# Shaping a minibinder against a Mesorhizobium DUF3768 protein

Our target is a DUF3768 domain-containing protein from Mesorhizobium, possibly just one domain of the full protein.

Here is its sequence: MTCLTERVGRQSAADRTARIRTLNDQLRQTGTGGRMVMTAGVAALPAQELGAILLAIANFDAFDEDNDPWGQHDCALLHVGDRQLFFKIDYYDRALLNLSPDASDPAVTIRVMTVMLPEEY

And here is our starting binder, 64 residues long: PPPEITPEERELAEEILDLIEEKMELHKDDPQAQKDFRKLARLAMGRAMLLMLAGLYAYVKKQV

Folding the sequences together gives this model.
């Protein structure tokens, strides 16, 4: 029988992962809870293609154990028409100087999603 | 706190939401279109950059 301390530790890590995934999904799907930015290559695309890309990223649901082994939904490669796009969510402290001390806690995190062409990664 | 939405961004977001409402009525029998337009509305209400809002507007306007 797994001791109570071990089970509480596993549950707490799973709970933290679920909170991170929820915050990442919220940013990806709604643009809230963080900052959405794009690289120069993406910014140069035609305007309606930018809109299609943002919608495709919001609709993306093909996360699996191969491309998202930690279950955080923090990055993926996807196709929008004939174009490949990559998005990545990074976590900074509120001073924007270092990595966030706790990516599950919005009070200490600035969450930034960057949309980029794969060759810009 | 994150930078506040500029008046230009707010005005464009409001225009996007009005256009989305029109498109949702035109596509009321298409459940996938309804889901997509709701996501586009959420994105427009989020803290998107002006360039991203311009992209959303152009995309929604092109939906027939």
């Amino acid at each position: 029988m797994t001791c109570l301390t071990e089970r509480v530790g596993r549950q707490s890590a799973a709970d933290r992962t679920a909170r991170i995934r929820t915050l990442n999904d919220q940013l990806r799907q709604t643009g809230t809870g963080g900052r959405m930015v794009m690289t120069a290559g993406v910014a140069a695309l035609p305007a309606q293609e930018l809109g299609a890309i943002l919608l495709a990223i919001a609709n993306f649901d093909a996360f699996d154990e191969d491309n998202d082994p930690w279950g955080q939904h923090d990055c993926a490669l996807l196709h929008v028409g004939d174009r490949q796009l990559f998005f990545k969510i990074d976590y900074y402290d509120r001073a924007l100087l270092n990595l966030s001390p706790d990516a599950s806690d919005p009070a200490v995190t600035i969450r930034v999603m960057t949309v980029m062409l794969p060759e810009e990664y | 706190p994150p930078p506040e939405i500029t008046p230009e961004e707010r005005e464009l977001a409001e225009e996007i939401l009005d256009l989305i409402e029109e498109k949702m009525e035109l596509h009321k029998d298409d459940p996938q279109a309804q889901k997509d337009f709701r996501k586009l509305a959420r994105l427009a209400m989020g803290r998107a950059m002006l360039l991203m809002l311009a992209g959303l507007y152009a995309y929604v306007k092109k939906q027939v």

The site on the target includes a helix running from Ala47 to Asn59, a strand carrying Met36, Val37 and Met38, and an edge around Thr30 and Gly31. The binder meets it with its second and third helices and the loop between them.

Every structure and outcome here comes from prediction, and none has been measured. Each candidate is made from the best design so far, which we call the template, and compared with it.

## The middle and ends of the target helix

We begin in the binder's second helix, with Leu43 to Glu. Predicted affinity decreases sharply. Leucine rests against the target's Thr30, Met36 and Leu54, whereas the glutamate version has no reliable placement. Burying a charge among these largely nonpolar neighbours is probably costly.

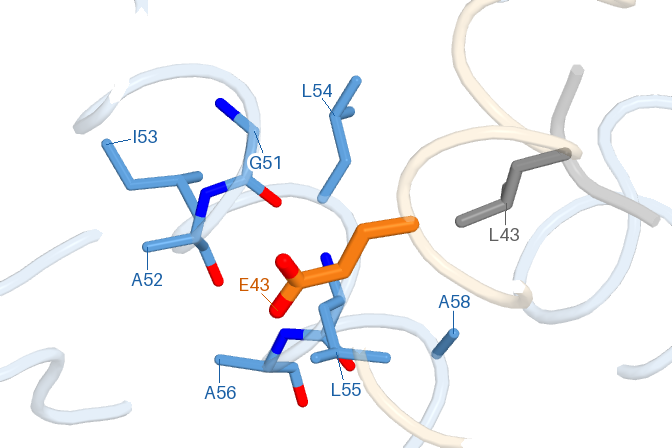
Leu43 to Glu, overlaid on the template's pose, with the old side chain gray, the new one orange, and target residues including Leu54 and Ala58 blue. Dashes in these pictures mark polar contacts in a single prediction; the discussion ignores those that don't recur across predictions.

With Leu43 to His, predicted affinity again decreases steeply, and the binding arrangement is uncertain. A polar ring seems a poor substitute for leucine, which stays.

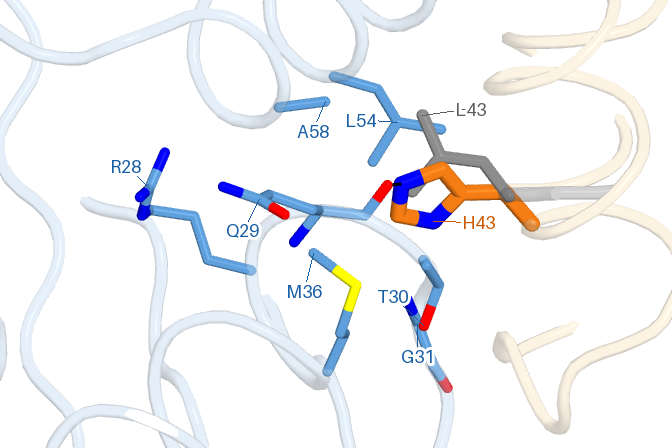
Leu43 to His, near the target's Thr30, Met36 and Leu54.

In the third helix, Lys62 to Ser brings a large increase in predicted affinity. Lysine lies against the target's Gln48; serine keeps that contact and adds a hydrogen bond, while binder Leu43 loses touch with target Met36. The bond may help, though contacts alone don't explain so large a gain. This becomes the template.

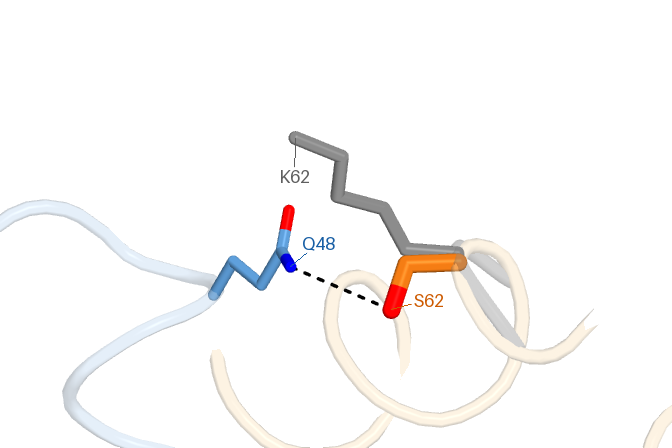
Lys62 to Ser, beside the target's Gln48.

Next we pair Lys39 to Ala, in the second helix, with Leu51 to Gln, in the third. Predicted affinity increases. Alanine gives up lysine's hydrogen bond to target Asn59 and only grazes the surface. Glutamine keeps leucine's contacts with target Met38 and Ala43, and its amide bonds to the Ala43 backbone. This candidate cannot divide the credit, and we carry both replacements forward.

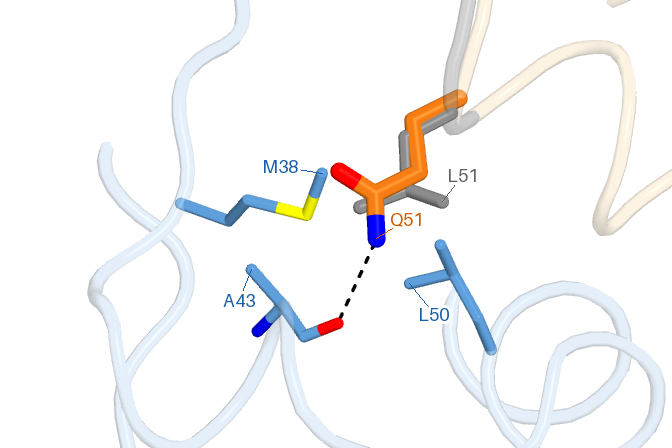
Leu51 to Gln, with the target's Met38, Ala43 and Leu50.

## Around the target's Leu54 and Leu55

Now take Leu56 to Phe, in the binder's third helix. Predicted affinity decreases greatly. Leucine meets the target's Leu54, and with phenylalanine no convincing complex emerges. Both are hydrophobic, so the ring's size or shape is the likely difficulty.

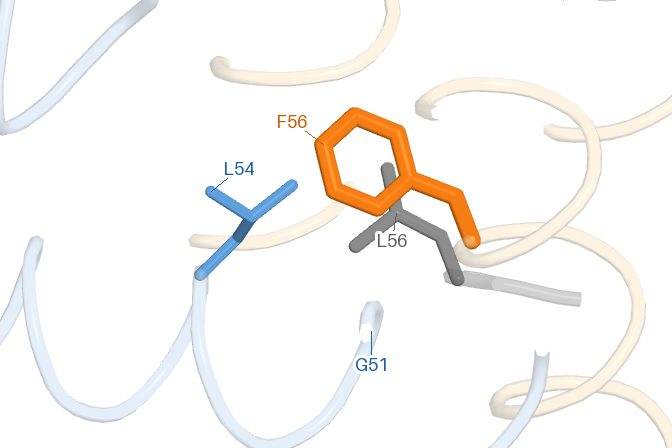
Leu56 to Phe, near the target's Gly51 and Leu54.

Combining Leu40 to Gly with Leu56 to Arg also produces a large decrease in predicted affinity. These leucines cover the target's Leu55 and Leu54, respectively, and without them the binder cannot be placed with confidence. Glycine may loosen the second helix, arginine may bring charge onto a greasy patch, or both.

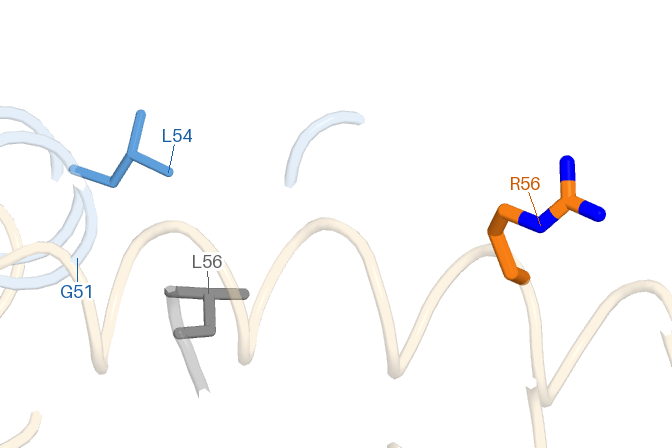
Leu56 to Arg, overlaid on the template's pose, by the target's Gly51 and Leu54.

What about Ala58 to Leu with Tyr59 to Trp, both in the third helix? Predicted affinity decreases sharply. In the template, the alanine sits against target Ala47 and Gln48, and the tyrosine lies across Gly51, Ala52 and Leu55. The candidate finds no dependable fit, perhaps because one or both larger side chains hold the helices apart.

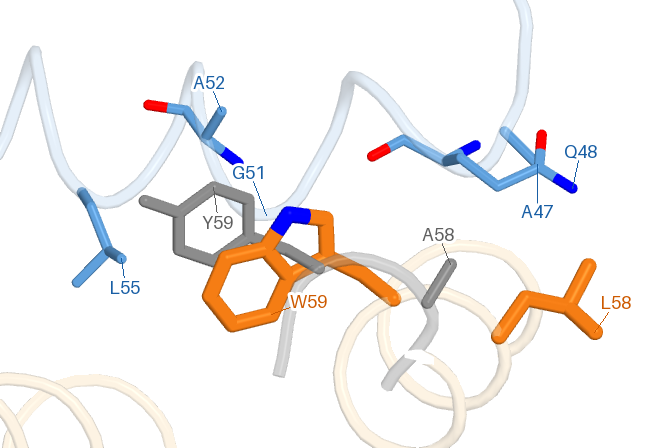
Tyr59 to Trp and Ala58 to Leu, facing the target's Ala47, Gln48, Gly51, Ala52 and Leu55.

For Asp36 to Glu, in the second helix, predicted affinity decreases. Aspartate touches the target's Leu55 and hydrogen bonds to Asn59; glutamate loses the bond and merely brushes Leu55. The charge is the same, so the extra carbon presumably puts the carboxylate out of position.

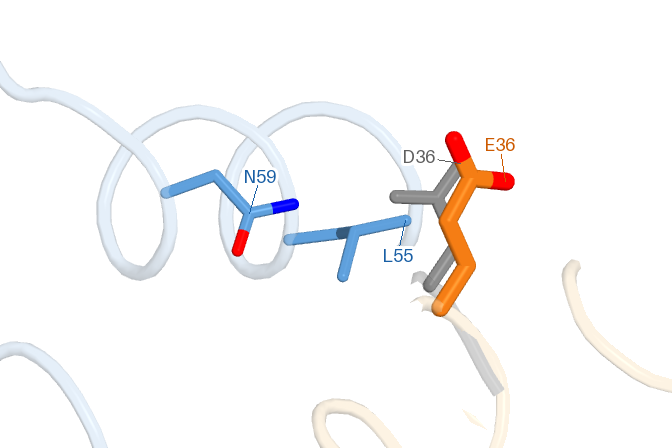
Asp36 to Glu, with the target's Leu55 and Asn59.

Leu43 to Ile gives us a steep decrease in predicted affinity. The template's leucine now touches target Gln29, Thr30, Leu54 and Ala58. Isoleucine keeps the latter pair but trades the former for Met36. These side chains are isomers, which suggests that even the position of the branch matters here.

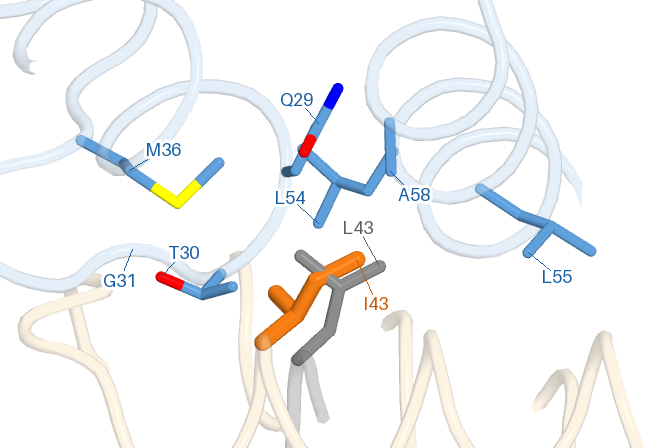
Leu43 to Ile, among the target's Gln29, Thr30, Met36, Leu54 and Ala58.

When we change Tyr59 to Gly, predicted affinity decreases greatly. The ring that covers target Gly51, Ala52 and Leu55 is gone, and the pose becomes unreliable. Small target residues leave a flat surface that probably suits a ring, and glycine may also weaken the binder's helix. The template stands.

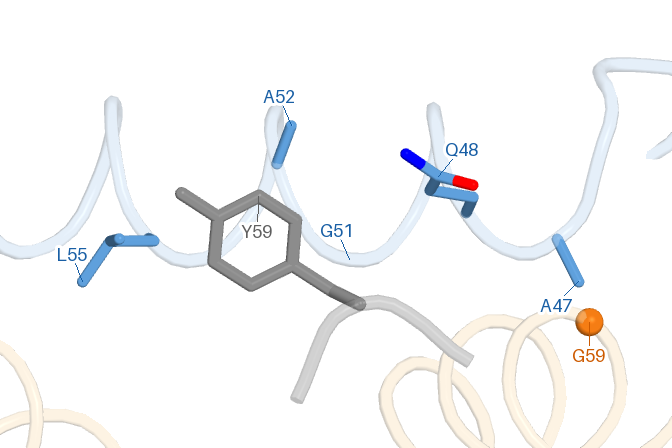
Tyr59 to Gly, overlaid on the template's pose, opposite the target's Gly51, Ala52 and Leu55.

## The strand and the polar rim

Met52 to Val comes together with Ser62 to Gln, both in the third helix, and predicted affinity decreases sharply. Methionine spans target Met36, Val37, Met38 and Leu54, but the shorter valine reaches only Met38 and Leu54. Glutamine still touches target Gln48, without serine's hydrogen bond. Lost strand coverage is a plausible cause, though neither replacement is tested alone.

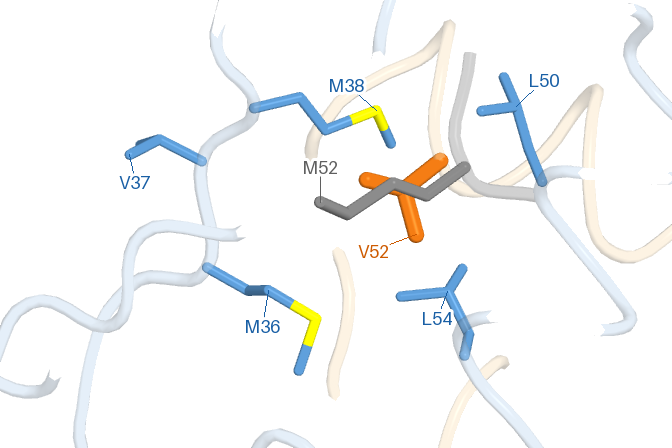
Met52 to Val, with the target's Met36, Val37, Met38 and Leu54.

With Asp36 to Asn and Gln51 to Thr, predicted affinity is essentially unchanged. Asparagine preserves the contact with target Leu55 and the bond to Asn59, hinting that length matters more than charge. Threonine keeps target Met38 but loses Ala43, backbone bond included. The two effects could offset each other, and we keep the template.

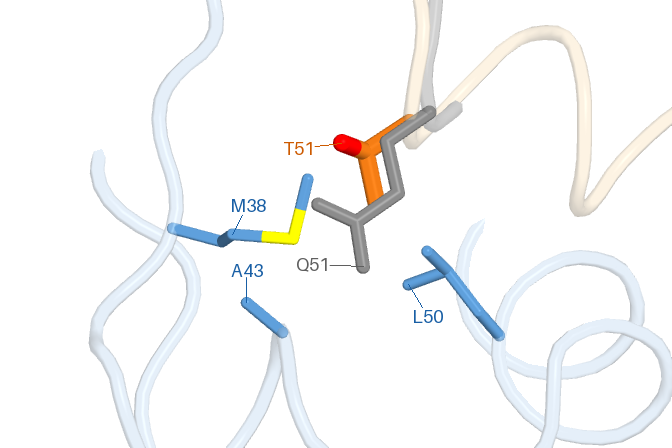
Gln51 to Thr, near the target's Met38, Ala43 and Leu50.

Ala39 to Lys restores a starting residue, and predicted affinity decreases by a wide margin. Lysine regains its bond to target Asn59, and binder Ala48 picks up target Gly31 and Arg35. However, binder Leu43 loses target Gln29, and binder Gln51 loses both its Met38 contact and its Ala43 bond. So alanine matters in this template, perhaps by letting the rest of the interface settle.

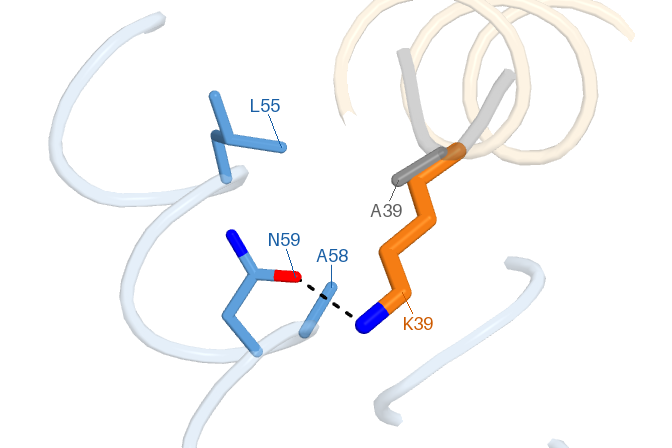
Ala39 to Lys, beside the target's Leu55, Ala58 and Asn59.

## The Gly31 edge and the helix face

In the binder's connecting loop, we try Arg47 to Ile. Predicted affinity increases. A backbone hydrogen bond with target Gly31 gives way to packing against Met36, while binder Pro3 gains target Arg35 and binder Met49 gains target Met38. Nonpolar contact with the strand seems worth more than the lost bond. This is our new template.

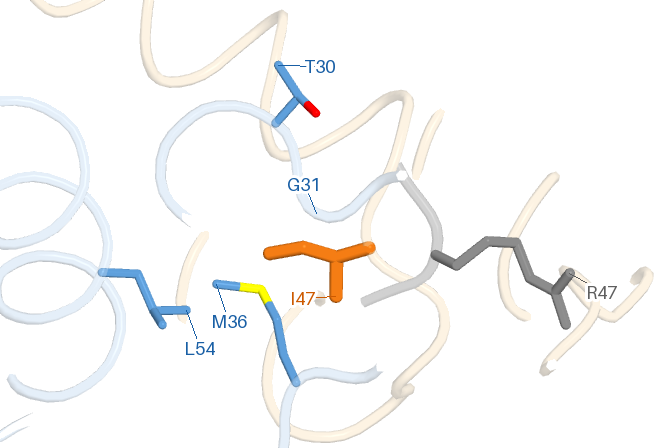
Arg47 to Ile, with the target's Thr30, Gly31, Met36 and Leu54.

Pair Leu43 to Tyr with the loop replacement Met49 to Trp, and predicted affinity decreases steeply. Tyrosine touches more of the target than leucine does, and bonds to the backbone of Arg28, Leu54 and Ala58. Tryptophan keeps target Met38 and adds Val37. These richer contacts don't explain the loss.

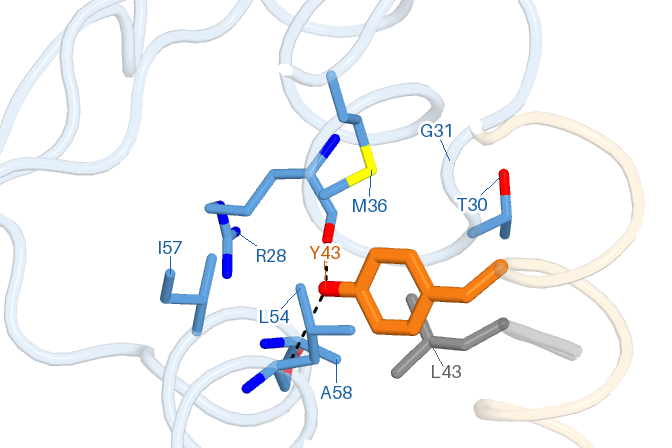
Leu43 to Tyr, among the target's Arg28, Thr30, Met36, Leu54 and Ala58.

Gly55 to Leu, in the third helix, causes a large decrease in predicted affinity. Glycine skims target Ala47, Gln48, Leu50 and Gly51, whereas leucine presses on Ala47 and Leu50. Binder Tyr59 gains target Gln48, but the binder's Leu43 and Met49 lose target Ala58 and Met38, respectively, and its Gln51 loses the backbone bond. The added bulk probably shifts the binder.

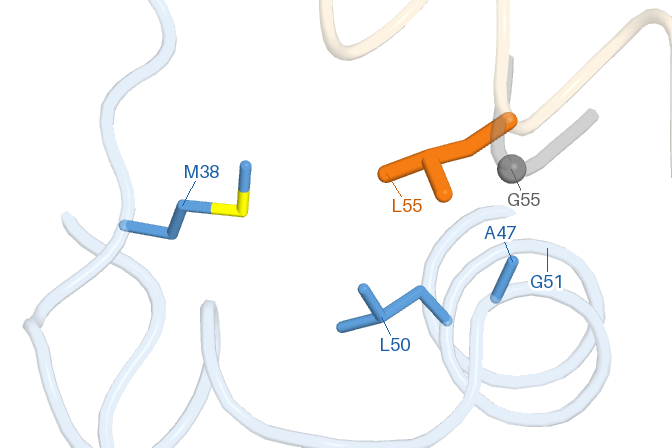
Gly55 to Leu, facing the target's Met38, Ala47, Leu50 and Gly51.

Ser62 to Arg leaves predicted affinity about level, so serine stays. Arginine lies against target Gln48 with no hydrogen bond. Apparently neither that bond nor a small side chain is essential, and serine's earlier advantage over lysine remains unexplained.

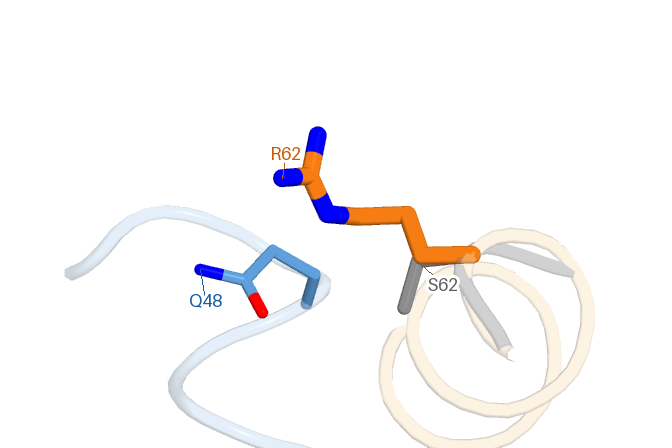
Ser62 to Arg, beside the target's Gln48.

With Leu43 to Phe, predicted affinity decreases sharply. The ring keeps leucine's partners and adds target Arg28, Gly31 and Met36. As with tyrosine, the extra contacts may reflect crowding in a space that fits leucine.

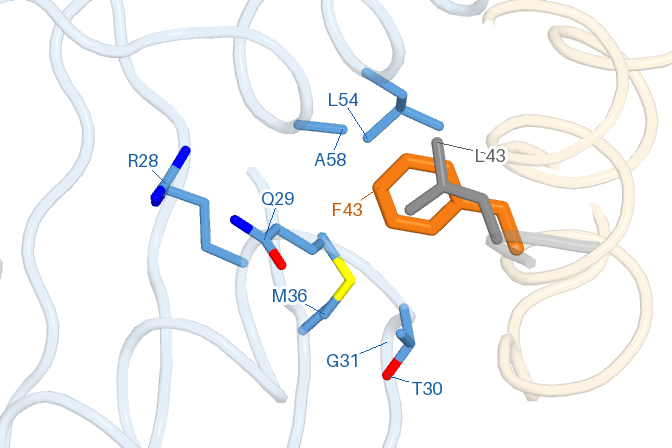
Leu43 to Phe, surrounded by target residues including Arg28, Gly31, Met36 and Leu54.

## The whole interface

The best design carries Lys39 to Ala, Arg47 to Ile, Leu51 to Gln and Lys62 to Ser. Its interface is confidently modelled, and its predicted affinity is far above that of the start.

Its sequence is: PPPEITPEERELAEEILDLIEEKMELHKDDPQAQKDFRALARLAMGIAMLQMLAGLYAYVKSQV

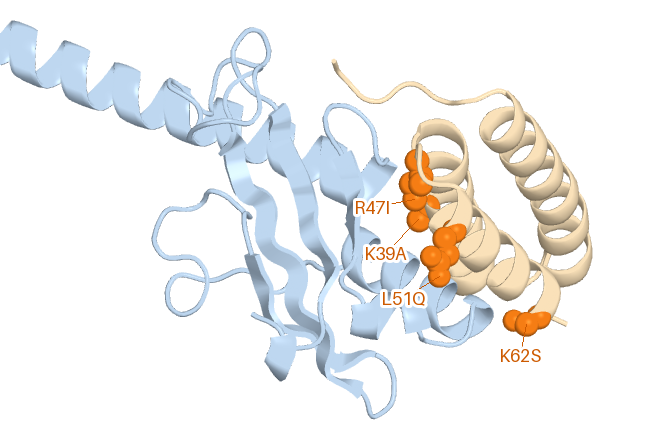
The final complex, with the target pale blue, the binder pale orange, and side chains that differ from the start as orange spheres.

So what does this target want? The predictions favor a closely fitted hydrophobic centre on the binder: Leu43 and Leu56 against target Leu54, Tyr59 and probably Leu40 against target Leu55, and Ile47 and probably Met52 along the strand. They favor small residues at binder positions 39 and 55.

At the rim, they favor a short hydrogen-bonding side chain at binder position 36, facing target Asn59. The binder's Gln51 and Ser62 suit their surroundings, although arginine serves about as well at 62.

They argue against charge or rings at binder position 43, and even isoleucine there, as well as phenylalanine at 56, glycine at 59, leucine at 55, and lysine at 39 or 62. On this surface, predicted affinity seems to follow how well a side chain fits more than how much it touches.